# Fitting a helical minibinder to the loops of a cupin

A site built mostly from loops poses an awkward chemical problem. Charged side chains, exposed backbone and a few nonpolar groups lie close together, and a binder has to cover the greasy parts while compensating the polar ones for the water they lose. Here the site belongs to a cupin domain-containing protein from the Asgard group, and the binder is a 69-residue helical miniprotein.

Target sequence: MFEKRIEDLPEMDFRGIREDVASKVFGCTLVPTMASGIKITLTRVEPQGEFSTHKDQYHHVLYFLSGHGVGWLDSDEYEVKAGRAVRIPAGTLHGYRNNSSETMTLLTINIPADEI

Starting binder: QRYGFPASLYSEKDREYYGEKVYERNMRLLQARLEDTDNPAVRARIERILEKAQRGEDLTEEEFDYGSQ

All structures and binding effects here are computed, and none has been tested experimentally. Each step mutates the template, meaning the best design so far.

## The first two helices and their surroundings

We begin with K21E/L29A/S68D, two mutations in helix 2 and one in helix 4. The starting binder has no reliable placement, so we cannot say what the old residues touch. Against that baseline, the trio lowers predicted affinity. The variant is no easier to place, leaving no structural explanation, and we keep the starting sequence.

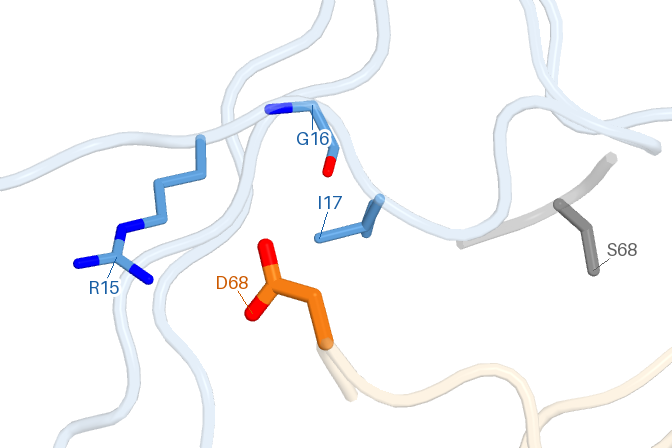
S68D near target Arg15, Gly16 and Ile17, with the old binder laid onto the new pose, the old side chain gray, the new one orange and target residues blue. Only one of the repeated predictions is pictured each time, with dashes for its possible hydrogen bonds; the description keeps to bonds found in a majority of the models.

Y17K replaces a helix 1 tyrosine whose contacts are equally uncertain. Per the model, it probably boosts affinity, and it becomes the template. The binder now adopts a defined position, yet Lys17 makes no lasting contact, so the benefit is presumably indirect.

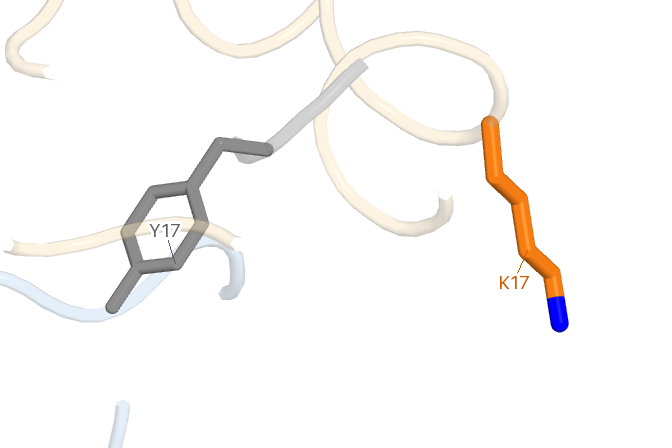
Y17K, with the old binder laid onto the new pose and no target residue close enough to draw.

S8P/D36E changes a loop serine that grazes target Met1 and a helix 2 aspartate salt-bridged to target Lys55. The modelled grip loosens, and the pair is dropped. Neither new residue holds the target, and binder Leu9 and Tyr10 let go of target Pro32 to Met34. New contacts elsewhere, including binder Lys21 with target Asp114, apparently fail to compensate.

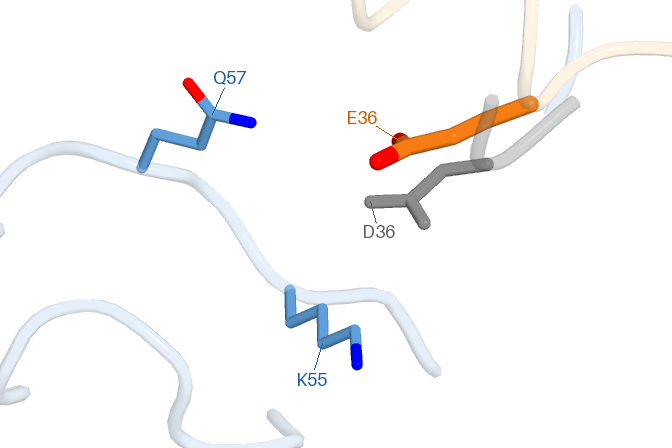
D36E beside target Lys55 and Gln57.

Next comes Y10E/R33E. Binder Tyr10 hydrogen-bonds to the backbone of target Thr33 and rests against Met34 and Ala35, while binder Arg33, in helix 2, lies against target Arg18 and pairs with Asp56. Following these mutations, the binder is predicted to bind more weakly. It loses its defined placement, perhaps through losing the ring or bringing an acid near target Asp56. The template stays.

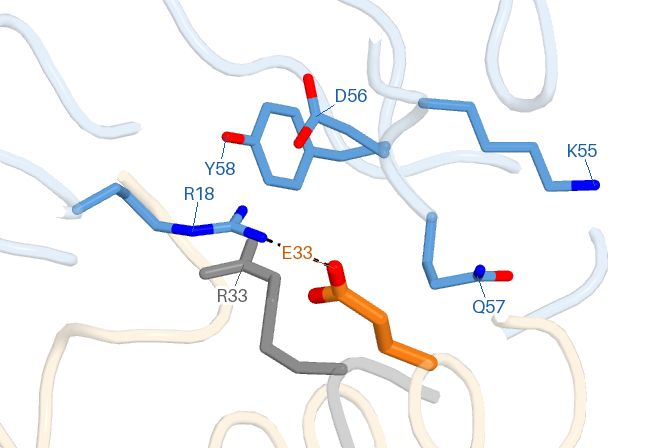
R33E among target Arg18, Lys55, Asp56, Gln57 and Tyr58.

V22T/A32I alters two helix 2 residues, which touch target Ala35 and Gln57 respectively. This sequence is computed to bind more tightly and is carried forward. Thr22 adds a hydrogen bond to the Ala35 backbone while keeping valine's shape, and Ile32 offers Gln57 a larger surface. Either could help, as could the accompanying shift: binder Leu9 and Tyr10 disengage, while Arg25, Glu61 and Asp65 reach target Pro112, Pro32 and Thr33.

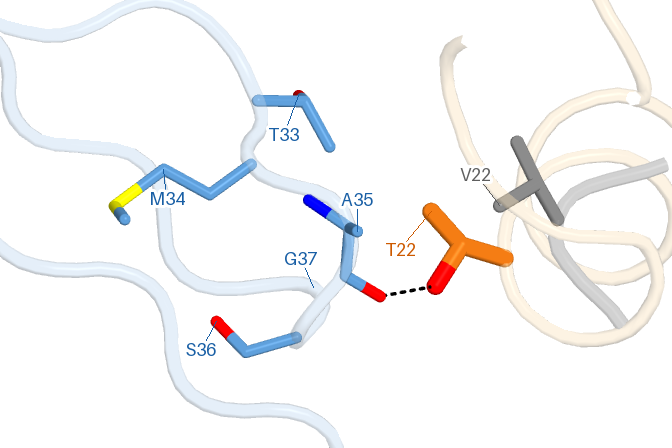
V22T beside the target loop from Thr33 to Gly37.

## Around target Tyr58 and the binder's tail

L29F/E62M/Q69H changes three regions. Leu29 sits against target Gln57 and Tyr58, and Glu62, in helix 4, brushes target Arg15. The terminal Gln69 lies along target Ile17 and Arg18, hydrogen-bonding to the Arg18 backbone and, through its own backbone, to Tyr58. The predicted association is far weaker than the template's. No dependable arrangement remains, so crowding by the new rings is only a guess.

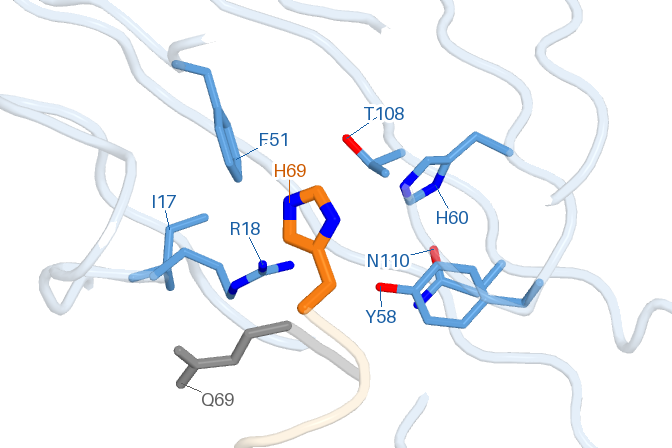
Q69H with target residues including Ile17, Arg18, Phe51 and Tyr58.

Q69R changes that same glutamine alone. Relative to the template, it lowers computed affinity. Arg69 still covers target Ile17 and Arg18 and also reaches Phe51, but both hydrogen bonds disappear. They seem to be worth more than the extra reach.

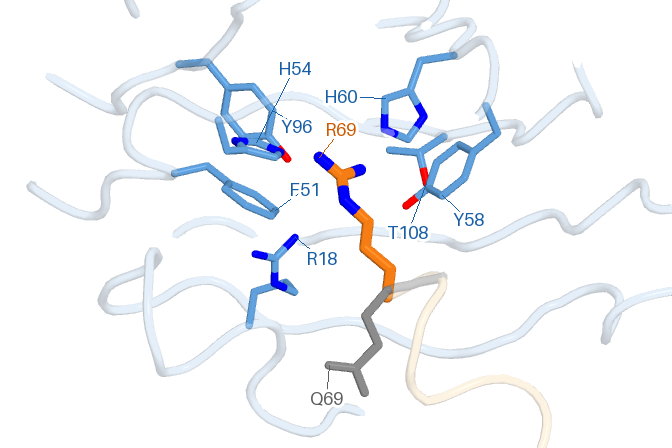
Q69R with target residues including Arg18, Phe51 and Tyr58.

In N26Y/T37S/S68D, Asn26 of helix 2 skims target Thr33, and loop residue Thr37 hydrogen-bonds to target Asp20. Ser68 leans on target Tyr58 and uses its backbone to bond with Tyr58 and Asn110. The model suggests a sharp fall in affinity. The variant cannot be placed reliably, and the three mutations cannot be disentangled.

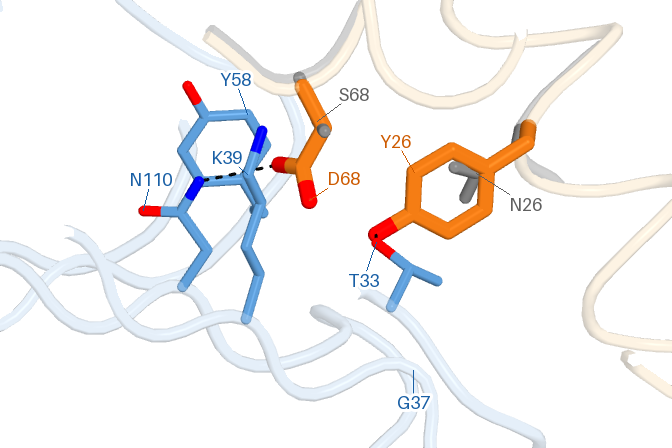
S68D and N26Y near target Thr33, Gly37, Lys39, Tyr58 and Asn110.

N39H/S68T changes that serine along with a loop asparagine resting on target Asp20. The predicted grip neither tightens nor loosens appreciably, so the template stands. His39 extends to target Glu19, and Thr68 keeps the backbone bonds and adds a hydrogen bond to target Lys39. Lost packing against Tyr58 may offset these gains.

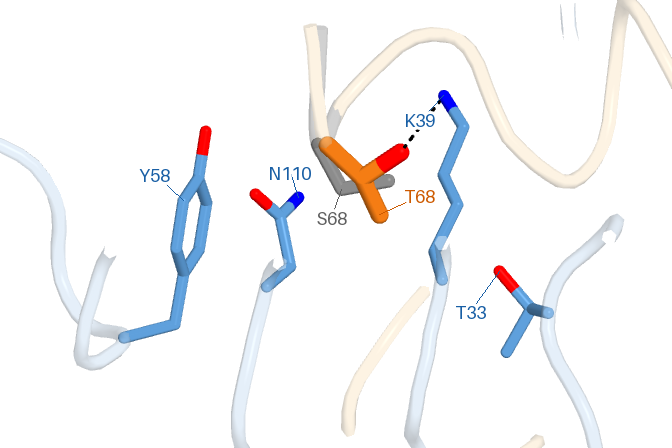
S68T with target Thr33, Lys39, Tyr58 and Asn110.

D36E/S68T pairs the same serine mutation with a change at Asp36, which by now has no stable partner. This binder is expected to bind about as strongly as before and is not adopted. Thr68 again finds target Lys39, while Glu36 merely grazes target Gln57. An added hydrogen bond evidently need not bring a net gain.

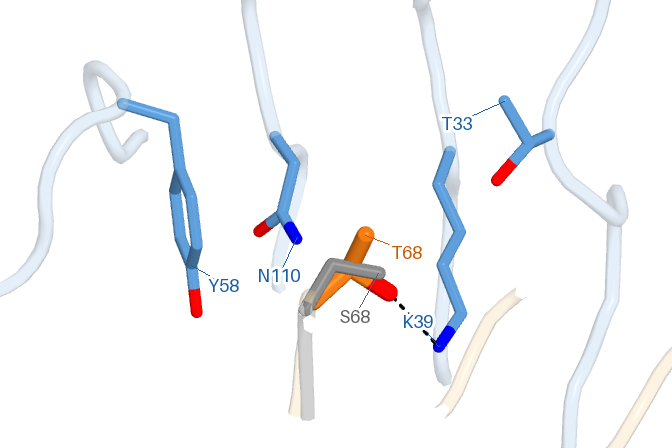
S68T in the D36E/S68T variant, beside target Thr33, Lys39, Tyr58 and Asn110.

## The faces of helices 2 and 4

Y18Q/R33A/D65Q replaces a helix 1 tyrosine lightly touching target Thr33 and Ala35, the arginine against target Arg18, and a helix 4 aspartate that bonds to target Thr33 and contacts Lys39. The sequence is predicted to bind far more loosely. Its position becomes uncertain, plausibly because supports on both helices go at once.

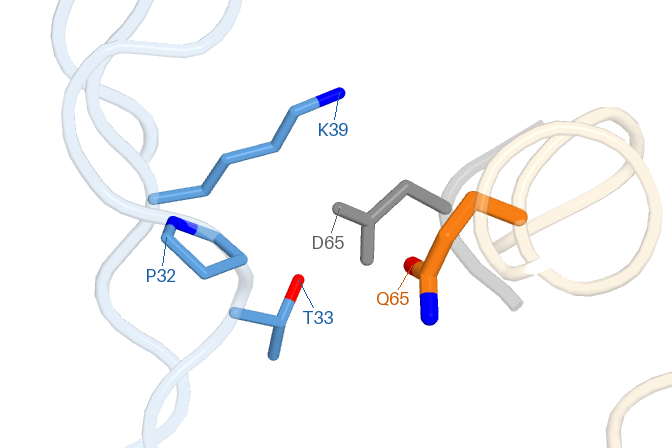
D65Q near target Pro32, Thr33 and Lys39, with the variant laid onto the earlier design's pose.

L29T changes only the leucine lying against target Gln57 and Tyr58. The modelled association is weaker than the template's. Thr29 hydrogen-bonds to Gln57 but leaves Tyr58, and binder Thr37 and Asn39 release target Asp20. The tyrosine ring probably prefers aliphatic cover that a small polar residue cannot supply.

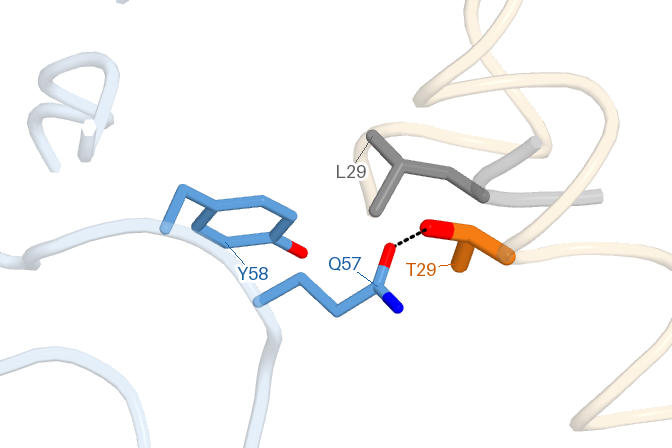
L29T beside target Gln57 and Tyr58.

G4E/N39H/S68T revisits the residues on target Asp20 and Tyr58 and also replaces a loop glycine with no regular contact. Compared with the template, it raises predicted affinity, and all three mutations are kept. His39 spans target Glu19 and Asp20, Thr68 bonds to target Lys39 while retaining Tyr58 packing, and binder Arg25 and Leu29 reach target Ile116. Since N39H/S68T alone is neutral, G4E appears to make the difference in this combination, though Glu4 has no contact to explain how.

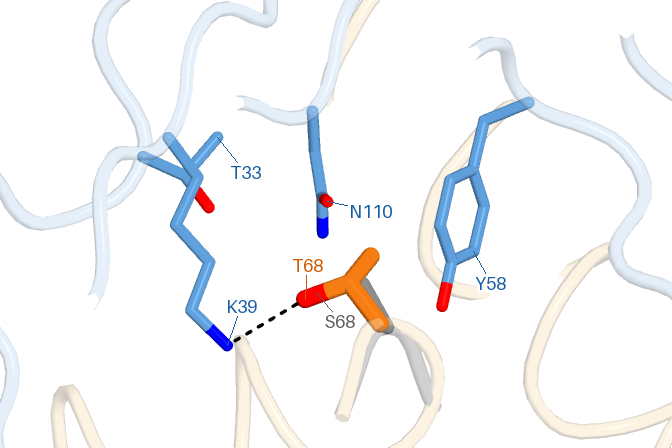
S68T in the G4E/N39H/S68T variant, with target Thr33, Lys39, Tyr58 and Asn110.

R25E/F64L replaces the helix 2 arginine on target Pro112 and Ile116 and the helix 4 phenylalanine on target Thr33. The computed grip loosens greatly. Neither replacement keeps hold of the target, suggesting that they lack the reach, although the charge reversal may also matter.

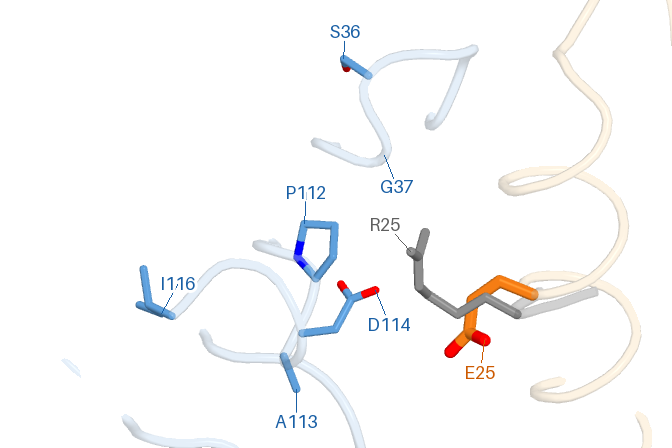
R25E near target residues including Pro112, Asp114 and Ile116.

R33H/E61D shortens the arginine, here against target Arg18 and salt-bridged to Asp56, and the helix 4 glutamate on target Pro32. Afterwards the binder is predicted to bind much more weakly. His33 stays on Arg18 and bonds to target Asp20, but the salt bridge goes, and Asp61 loses Pro32. Relieving the close approach of two arginines apparently cannot repay those losses.

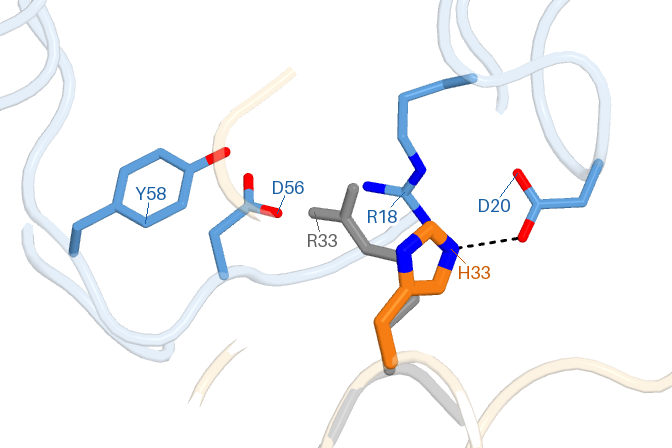
R33H among target Arg18, Asp20, Asp56 and Tyr58.

Y10P/L29I/G67A changes the now disengaged loop tyrosine, the leucine on target Gln57, Tyr58 and Ile116, and a helix 4 glycine just touching Tyr58. This sequence binds more tightly in the model and becomes the template. Ile29 keeps only Tyr58, Ala67 still grazes it, and Pro10 stays clear, while binder Asp65 and Thr68 gain contacts with target Pro32 and Lys39. Proline and alanine may stiffen the binder, but no mutation can be credited individually.

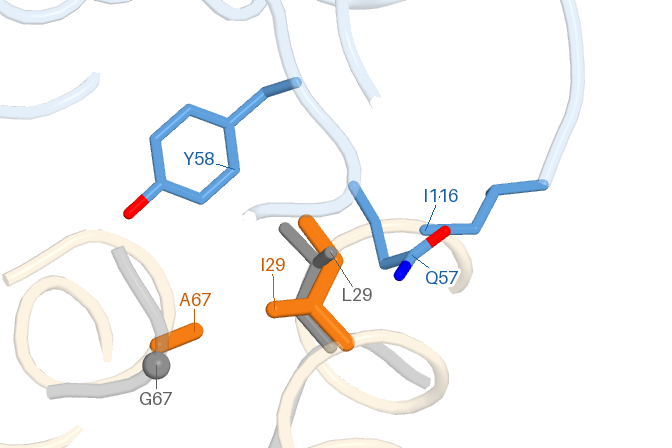
L29I and G67A near target Gln57, Tyr58 and Ile116.

## Target Lys39 and the binder's periphery

E16A/A53R/T68D changes noncontacting residues in helices 1 and 3, plus the threonine engaging target Lys39, Tyr58 and Asn110. The expected association is weaker than the template's. Asp68 forms a salt bridge with Lys39 and bonds to target Thr33, but binder Asp65 loses its hold on target Pro32 and Thr33. The two aspartates may be competing for one polar patch.

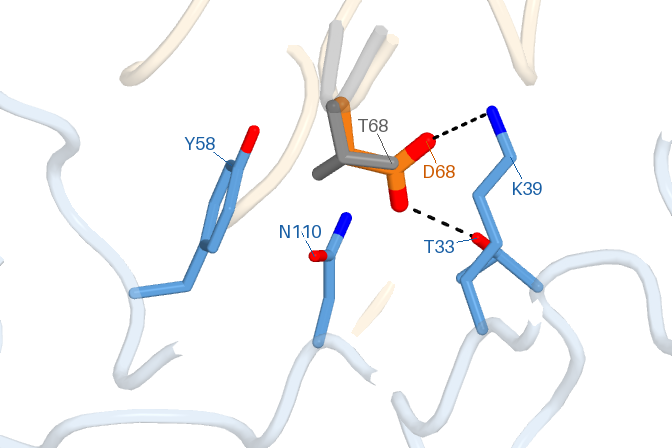
T68D with target Thr33, Lys39, Tyr58 and Asn110.

E20V/E24L replaces two helix 2 glutamates that have no consistent target contact. With the template as baseline, the pair raises predicted affinity and is retained. Val20 and Leu24 do not engage the target either, so contacts leave this unexplained. Reduced negative charge or better internal packing are possibilities.

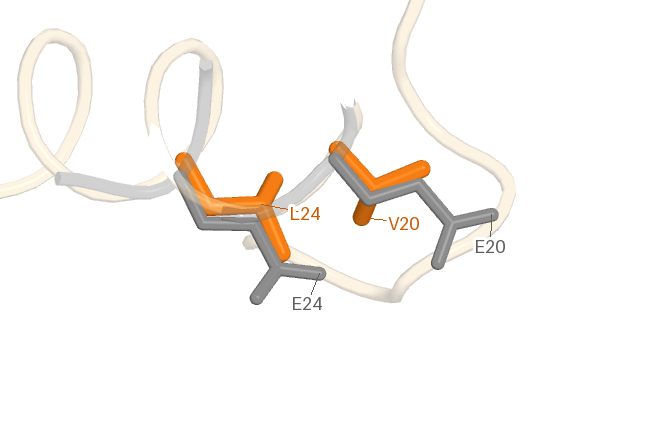
E20V and E24L, with no target residue close enough to draw.

T22A/T68D replaces the threonines that hydrogen-bond to the target's Ala35 backbone and to its Lys39. Per the model, affinity probably falls steeply, and the template stays. Ala22, lacking a hydroxyl, only brushes the target loop. Asp68 again pairs with Lys39 while binder Asp65 loses contacts, so both mutations may contribute.

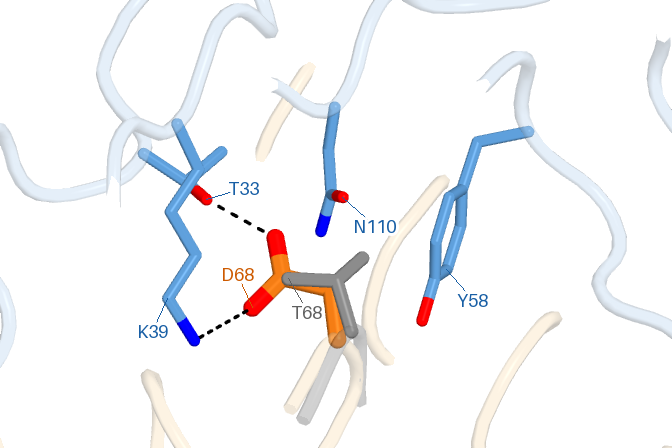
T68D in the T22A/T68D variant, beside target Thr33, Lys39, Tyr58 and Asn110.

## The whole interface

The best design carries G4E/Y10P/Y17K/E20V/V22T/E24L/L29I/A32I/N39H/G67A/S68T. It is predicted to bind far better than the start, with a confidently modelled interface.

Final binder: QRYEFPASLPSEKDREKYGVKTYLRNMRILQIRLEDTDHPAVRARIERILEKAQRGEDLTEEEFDYATQ

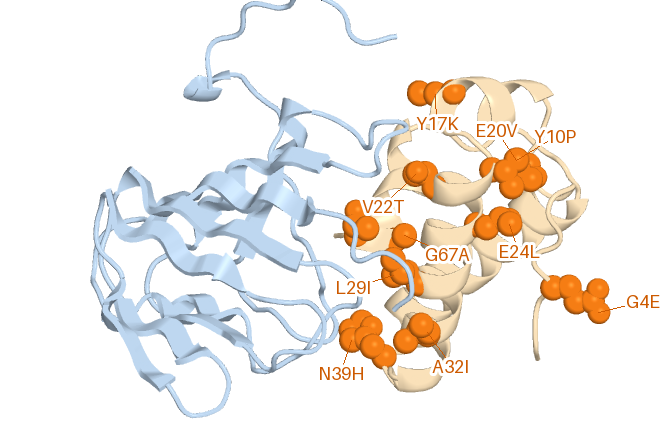
The final complex, with the target pale blue, the binder pale orange and side chains that differ from the start as orange spheres.

The predictions favor an interface carried by helix 2, the following loop, and helix 4 with its tail. On helix 2, that means a small hydroxyl side chain at 22 for the target's Ala35 backbone, aliphatic residues at 29 and 32 for target Tyr58 and Gln57, and long arginines at 25 and 33 for target Pro112 and Arg18. Binder Thr37, His39 and Val42 cover the target's acidic Glu19 and Asp20 patch. Binder Glu61, Phe64 and Asp65 hold target Pro32 and Thr33, threonine or serine suits position 68, and glutamine at 69 meets the target's Arg18 backbone.

The clearest things to avoid, each modelled alone, are threonine at 29 and arginine at 69. Aspartate at 68 and shorter residues at 25 or 33 are also disfavored, though only ever tried alongside other mutations. Overall, the predictions favor preserving packing and backbone hydrogen bonds over adding a salt bridge at their expense, and they also reward some changes at positions that make no lasting contact with the target.